# Reading a Nanobody Interface One Substitution at a Time

A phenylalanine sits near the end of a helix, just before a loop rich in proline. An exposed aromatic ring beside prolines offers a binder a greasy, fairly flat place to settle, and it is the most distinctive feature of this site. The protein is a bacterial VRR-NUC domain-containing protein, and the sequence shown may be only one domain of it.

Target sequence: MSSTPEGKVKKDIKKLLDEAGFWRAGAKQPDIPVAGSYYMPVQNGMGVIGIPDFVGVAWGGRRFDIEAKAPGEAPTPNQLKRHEEIVAAGGIVLVVDDVSKLAEFFNDHPPNEPWEPPCR

The phenylalanine is Phe106, and the prolines are Pro110 and Pro111. Around them the surface is mixed. Lys8, Lys11 and Lys15 bring positive charge, Asp12, Glu19, Glu104 and Asp108 bring negative charge, and Leu16, Ile32, Pro33 and Val99 add greasy patches.

The binder is a nanobody, a single antibody domain that makes most of its contacts through three loops, CDR1, CDR2 and CDR3. Residues are numbered sequentially along each chain as shown.

Starting binder sequence: QVQLVETGGGLVQPGGSLRLSCTASGFTSNFLLMTWYRQAPGKQRELVAVIFGKGSPTNYTDSVRGRFTISRDNTKNMVYLQMNSLKPEDTAVYYCNVVGSDSWGQGTQVTVSS

Modelled complex:
Amino acid sequence: MSSTPEGKVKKDIKKLLDEAGFWRAGAKQPDIPVAGSYYMPVQNGMGVIGIPDFVGVAWGGRRFDIEAKAPGEAPTPNQLKRHEEIVAAGGIVLVVDDVSKLAEFFNDHPPNEPWEPPCR
Amino acid sequence: QVQLVETGGGLVQPGGSLRLSCTASGFTSNFLLMTWYRQAPGKQRELVAVIFGKGSPTNYTDSVRGRFTISRDNTKNMVYLQMNSLKPEDTAVYYCNVVGSDSWGQGTQVTVSS
Repeated sequence: MSSTPEGKVKKDIKKLLDEAGFWRAGAKQPDIPVAGSYYMPVQNGMGVIGIPDFVGVAWGGRRFDIEAKAPGEAPTPNQLKRHEEIVAAGGIVLVVDDVSKLAEFFNDHPPNEPWEPPCR
Repeated sequence: QVQLVETGGGLVQPGGSLRLSCTASGFTSNFLLMTWYRQAPGKQRELVAVIFGKGSPTNYTDSVRGRFTISRDNTKNMVYLQMNSLKPEDTAVYYCNVVGSDSWGQGTQVTVSS
């Protein structure tokens, strides 16, 4: 439930994405210029195990995923497998255990600007 | 605990200007995304402007774009909202906020009326 430490981090990430201009699937268009889009996969036992909590597009059309964790916790083995698949395909994976880390990432890489990861 | 203090509101005529200030304290991290919201009587609080941690980018709602400017001074932990060409529709209590905070300050009243 959202009352857990991980739930708090997830709630804070959602707020930051909304404030930064990310358009959540099915929601009203943001009141500021659209910087990207996202959705939060439903965890009902019918989807792929380990899918990150947030999936979207930003940085000029680049797929990104965000894995929310309680402070100090690491991704599970299934989550790490999903992260490897995403990165291998050229996507961006962010593991966030404190919303300030995501905010700092946006400082270095504004989501409304094209960005090429430095690897390669 | 994050504490937010808004100042600079007042009564001004249409076409006038005001500069709001936001002092934020109690942070555990620097360079956080900060926002201005406003709430008019009988309406929901709405986003007005956003500034990223290093002072850019900045973004504005359509109703204020070109008239309002958000800025920050990270050495003083201050965020500002310069409001020009004010209209009666800008009348509201203005609040600043910081990412990760569930707390709100008391806000500062801006009234645009002849």

In the starting model, the binder's Phe52 packs against Phe106 and Pro111, while its Lys54 forms a salt bridge with Asp108. CDR1 lies along the target's helices, and CDR3 reaches toward Leu16 and the lysines.

All structures and binding effects here are computed with a model, not measured in a laboratory. Each variant is compared with the working design, which is the best one so far. Try to answer each question before reading on.

## 1. T35Q

Will T35Q let the binder engage the target more strongly? No, the prediction is far weaker binding, and the working design stays as it is.

Thr35, in CDR1, packs against the target's Glu19 in the working design. With Gln35, the model no longer settles on a reliable placement for the binder, so there is no trustworthy new contact to describe. Glutamine is polar like threonine but longer, and the likely problem is that this spot has little room for the extra length.

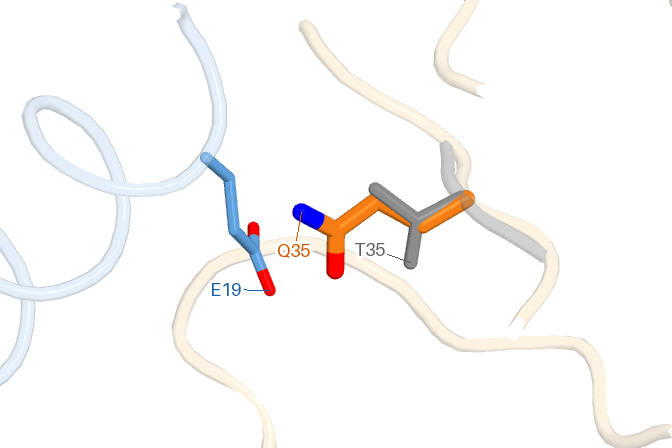
T35Q laid onto the earlier design's pose, with the old side chain in gray, the new one in orange and the target's Glu19 in blue. Only one of the repeated predictions is pictured each time, with dashes for its possible hydrogen bonds; some don't hold up in repeat predictions, and the text doesn't count them.

## 2. N30Y

Tighter or looser binding after N30Y? Looser, and by a large margin in the prediction, so Asn30 stays.

Asn30 is a CDR1 residue at the rim of the interface, where it only just reaches the target's Glu104. Tyr30 might be expected to add contact, yet the model loses confidence in how the whole binder docks. A large aromatic ring replaces a small polar side chain here, and its bulk probably disturbs the loop's fit more than it helps.

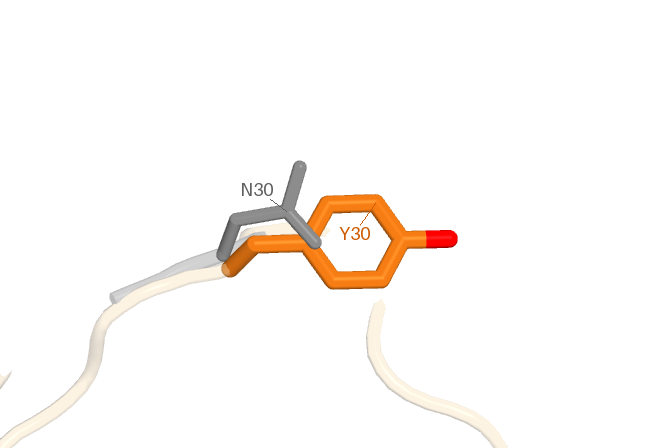
Close-up of N30Y, where no target residue is close enough to be drawn.

## 3. P57T

Does P57T leave binding unchanged? No, predicted binding drops sharply, and Pro57 is kept.

Pro57 lies in CDR2 and packs against the target's Pro110, one greasy ring against another. Thr57 is similar in size but carries a polar hydroxyl and lacks the rigid ring. The variant yields no dependable docked arrangement. A reasonable inference is that this proline-lined patch favors the nonpolar ring over a more polar, flexible side chain.

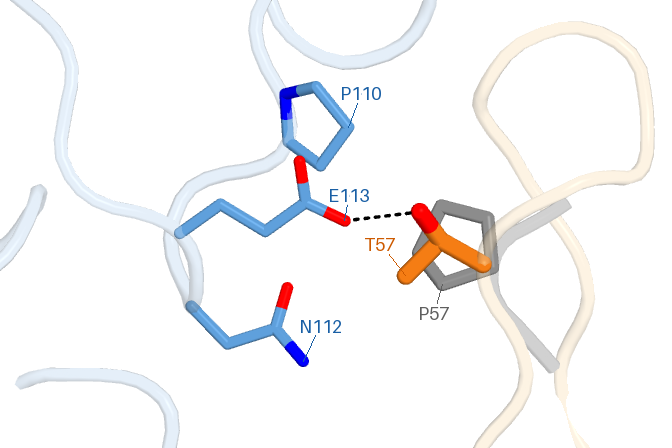
Close-up of P57T with the target's Pro110, Asn112 and Glu113.

## 4. F52K

Rank F52K against the working design: which is predicted to bind the target more strongly? The working design, by a wide margin, so Phe52 remains.

Phe52, in CDR2, is the residue that packs against the target's Phe106 and Pro111. Lys52 swaps its aromatic ring for a flexible chain with a positive charge at the end, and the model can no longer place the binder with confidence. The probable cost is the loss of an aromatic surface where the target presents greasy rings.

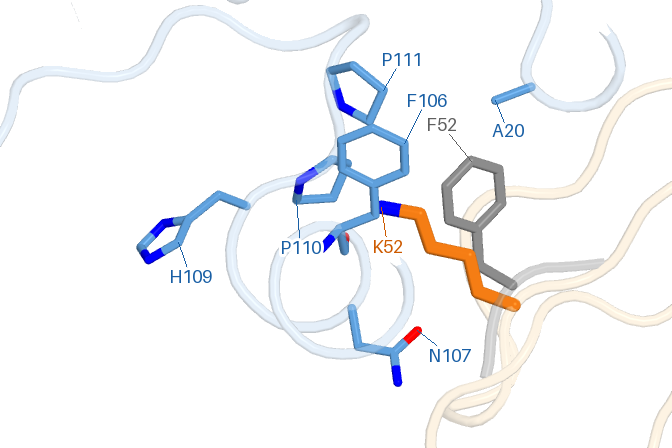
F52K laid onto the earlier design's pose, with the target's Ala20, Phe106, Asn107, His109, Pro110 and Pro111.

## 5. S101Y

Will S101Y let the binder engage the target more strongly? No, the variant is predicted to bind far less strongly and is set aside.

Ser101 is in CDR3, where its backbone hydrogen-bonds to the target's Lys15. Tyr101 still has a backbone, so the substitution does not remove that possibility outright. Even so, no reliable placement emerges. The much larger side chain may push the loop away from the position that allowed the bond.

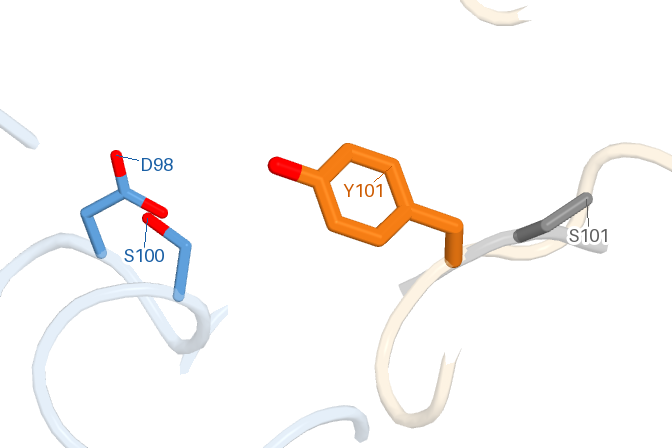
Close-up of S101Y with the target's Asp98 and Ser100.

## 6. V50Y

Tighter or looser binding after V50Y? Much looser, according to the prediction, and Val50 stays in the working design.

Val50, at the start of CDR2, makes only slight contact with the target's Glu19 and Ile32. Tyr50 is considerably larger, and with it the modelled docking becomes unreliable. Slight contact can look like an invitation to fill space, but the result suggests that there is no room here for a bulky ring.

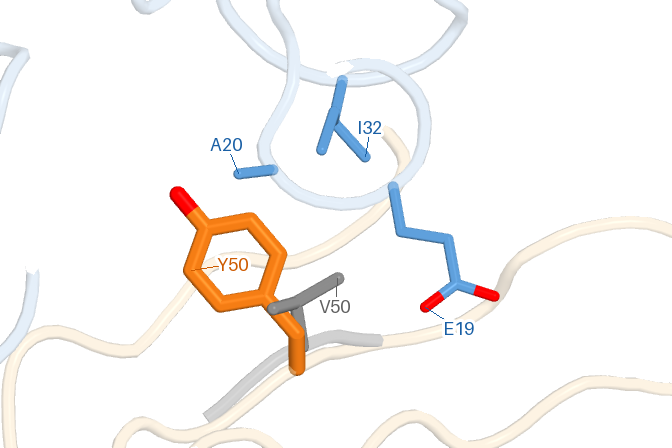
Close-up of V50Y with the target's Glu19, Ala20 and Ile32.

## 7. V99Y

Does V99Y leave binding unchanged? No, predicted binding falls steeply, and the binder keeps Val99.

Both chains have a valine numbered 99. The binder's Val99, in CDR3, packs against the target's Leu16 and the target's own Val99, so small greasy side chains meet on both sides. Tyr99 brings a larger ring and a polar hydroxyl, and the model finds no convincing pose. The likely reason is that a compact, greasy contact cannot absorb that added size.

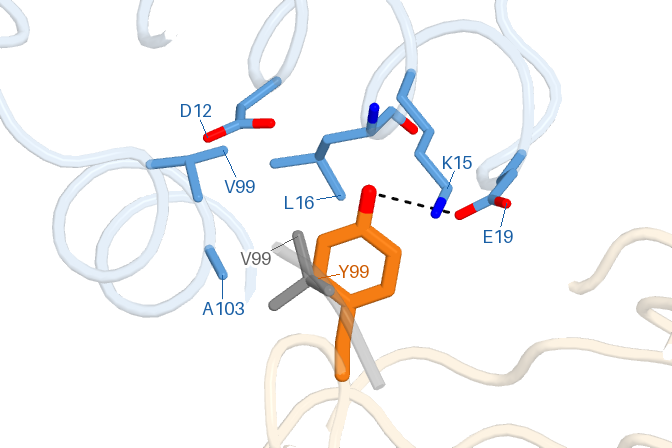
Close-up of V99Y with the target's Asp12, Lys15, Leu16, Glu19, Val99 and Ala103.

## 8. F52N

Rank F52N against the working design: which is predicted to bind the target more strongly? The working design again, and by far, so Phe52 is still in place.

This returns to the CDR2 residue that packs against the target's Phe106 and Pro111. Asn52 is uncharged, unlike lysine, but it is small and polar. Once more the model gives no dependable placement. Asparagine offers neither the ring nor the greasy surface of phenylalanine, which probably leaves Phe106 and Pro111 without a good partner.

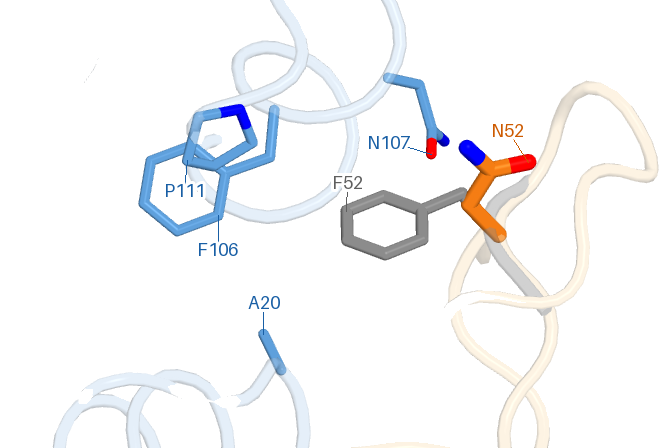
Close-up of F52N with the target's Ala20, Phe106, Asn107 and Pro111.

## 9. F52Y

Will F52Y let the binder engage the target more strongly? Yes, predicted binding improves, and Tyr52 is carried forward into the working design.

Phe52 packs against the target's Phe106 and Pro111. Tyr52 keeps both of those contacts and adds packing against Pro110. Tyrosine is essentially phenylalanine with a hydroxyl, so the aromatic ring survives the substitution. The gain plausibly comes from keeping that ring while covering a little more of the proline-rich surface.

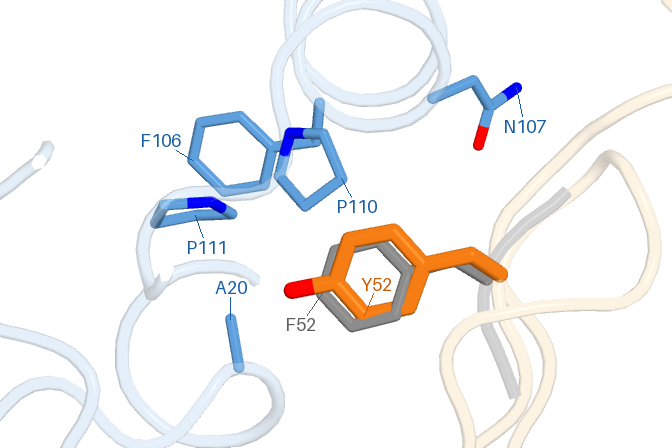
Close-up of F52Y with the target's Ala20, Phe106, Asn107, Pro110 and Pro111.

## 10. D102E

Tighter or looser binding after D102E? Looser in the prediction, though not drastically, so Asp102 stays.

In the working design, which now carries Tyr52, the CDR3 residue Asp102 forms salt bridges with the target's Lys8 and Lys11, while sitting uncomfortably close to the like-charged Asp12. Glu102 has the same charge on a longer side chain. It keeps the bridge to Lys11 and the awkward neighbor, but loses the bridge to Lys8. That lost charge pairing may account for the decline.

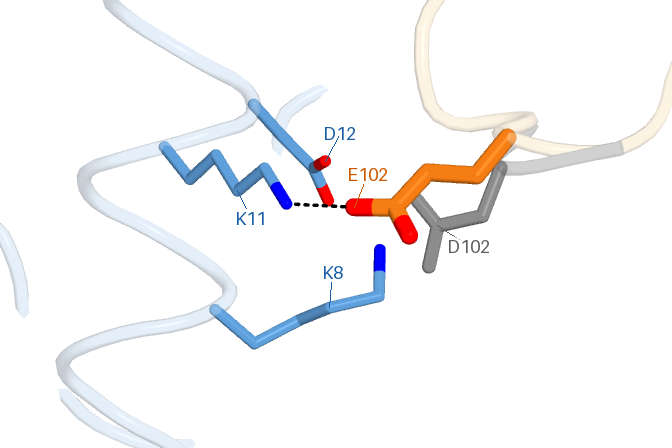
Close-up of D102E with the target's Lys8, Lys11 and Asp12.

## 11. N59M

Does N59M leave binding unchanged? No, predicted binding goes down, and Asn59 is retained.

Asn59, in CDR2, packs against the target's Ile32 and Pro33. Met59 is longer and greasier, which sounds suited to two nonpolar neighbors, yet in the model it touches only Ile32. Losing the contact with Pro33 is a plausible cause. Greasiness alone does not guarantee a better fit.

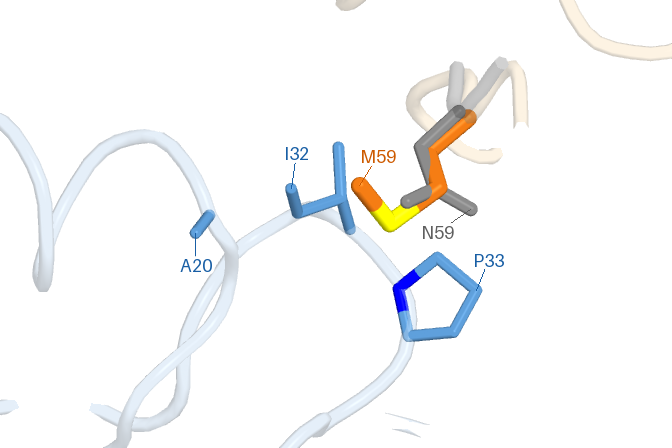
Close-up of N59M with the target's Ala20, Ile32 and Pro33.

## 12. P57D

Rank P57D against the working design: which is predicted to bind the target more strongly? The working design, by a large margin, so Pro57 is kept again.

Pro57 is the CDR2 residue that packs against the target's Pro110. Asp57 puts a negative charge where a nonpolar ring was, and the binder's modelled position becomes untrustworthy. As with threonine at this position, the greasy ring is lost, and a charged group is a poor substitute against another proline.

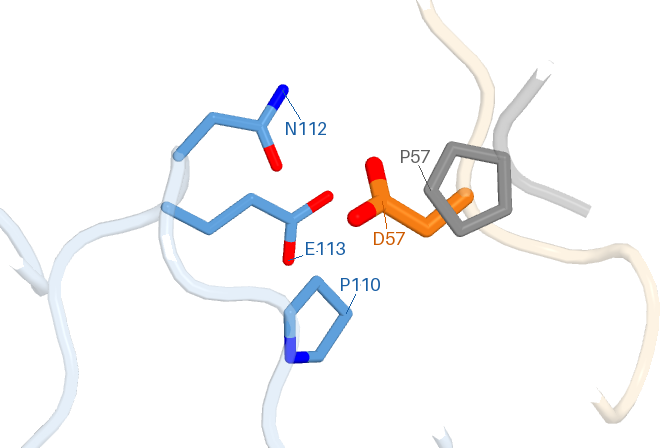
Close-up of P57D with the target's Pro110, Asn112 and Glu113.

## 13. L32E

Will L32E let the binder engage the target more strongly? No, it is predicted to bind far less strongly, and Leu32 stays.

Leu32, in CDR1, packs against the target's Ser100. Glu32 replaces a greasy side chain with a negatively charged one, and no reliable docking results. Serine is polar, so a polar partner might seem reasonable, but a full charge that gains no clear opposite partner is probably costly at this packed position.

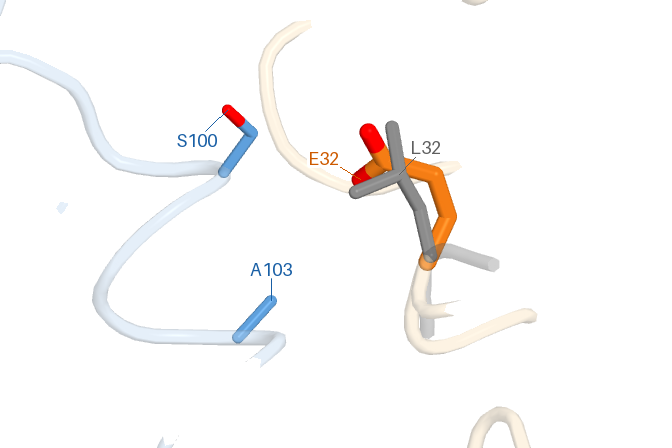
Close-up of L32E with the target's Ser100 and Ala103.

## 14. F31P

Tighter or looser binding after F31P? Tighter, the model predicts, and Pro31 joins Tyr52 in the working design.

Phe31, in CDR1, holds the target's Asn107 through a backbone hydrogen bond, and Pro31 keeps that bond. Nearby, the binder's Ser29 gives up a hydrogen bond to Glu104, while Asn30 gains one and packs against the same residue. Proline is more rigid than phenylalanine, so it may favor a helpful loop shape, but the contacts do not settle the cause.

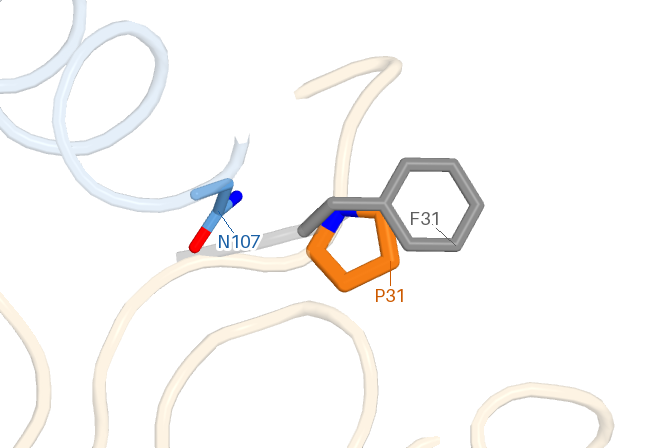
Close-up of F31P with the target's Asn107.

## 15. N30S

Does N30S leave binding unchanged? Yes, the prediction is about the same, and with no clear gain the working design keeps Asn30.

With Pro31 in place, Asn30 both hydrogen-bonds to the target's Glu104 and packs against it. Ser30 keeps the packing but loses the hydrogen bond. Both side chains are small and polar, which may be what matters most here; that particular hydrogen bond seems to add little on its own.

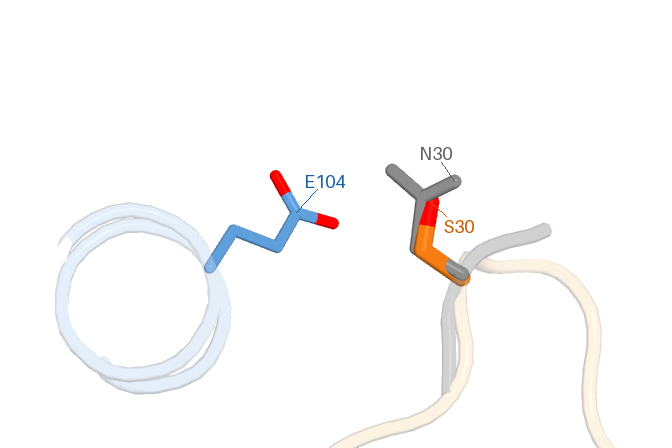
Close-up of N30S with the target's Glu104.

## 16. K54N

Rank K54N against the working design: which is predicted to bind the target more strongly? The working design, by a wide margin, so Lys54 stays.

Lys54, in CDR2, packs against the target's Asn107 and forms a salt bridge with Asp108. Asn54 is shorter and uncharged, so it cannot form that salt bridge, and the model no longer places the binder reliably. The loss of positive charge beside an aspartate is the likeliest explanation.

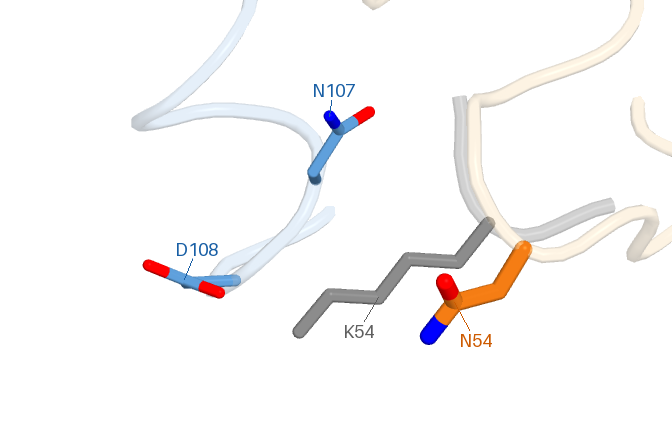
K54N laid onto the earlier design's pose, with the target's Asn107 and Asp108.

## The best design and what this target wants

The best design overall carries two substitutions, F52Y and F31P. It is predicted to bind far more strongly than the start, with moderate confidence in its modelled interface. Whether it binds in reality is unknown.

Final binder sequence: QVQLVETGGGLVQPGGSLRLSCTASGFTSNPLLMTWYRQAPGKQRELVAVIYGKGSPTNYTDSVRGRFTISRDNTKNMVYLQMNSLKPEDTAVYYCNVVGSDSWGQGTQVTVSS

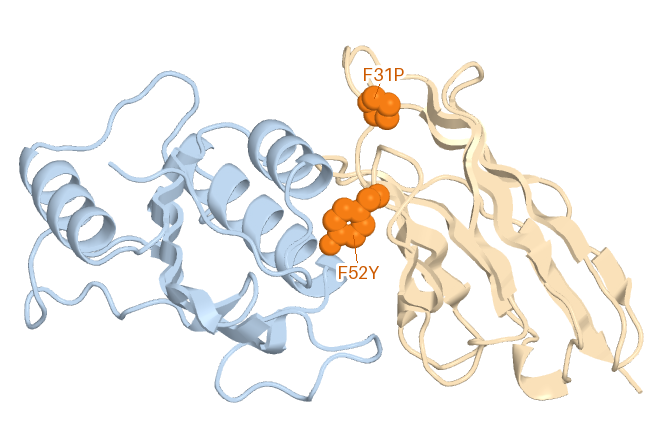
The whole final complex, with the target in pale blue, the binder in pale orange and the side chains that differ from the start as orange spheres.

The predictions favor an aromatic residue at binder position 52, facing Phe106 and the nearby prolines. Tyrosine does better than phenylalanine, while lysine and asparagine fail badly. Position 57 favors proline against Pro110, since both a polar and a charged replacement do poorly. Between them, position 54 favors a positive charge to pair with Asp108.

In CDR1, proline at position 31 is favored over phenylalanine, though the reason is uncertain. Position 30 accepts small polar side chains near Glu104, but not tyrosine in the one background where it was tried. Position 32 favors greasy leucine over a negative charge, and position 35 favors threonine over the longer glutamine.

In CDR3, aspartate at position 102 suits the lysine-rich patch better than glutamate does, despite the nearby Asp12. Asparagine at position 59, in CDR2, is favored over methionine beside Ile32 and Pro33.

What to avoid is mainly bulk in tight places: tyrosine is predicted to be harmful at positions 50, 99 and 101. Also avoid giving up the ring at 52 or the positive charge at 54. The wider lesson is to match the chemistry already facing each residue, and to add size only where the model shows room for it.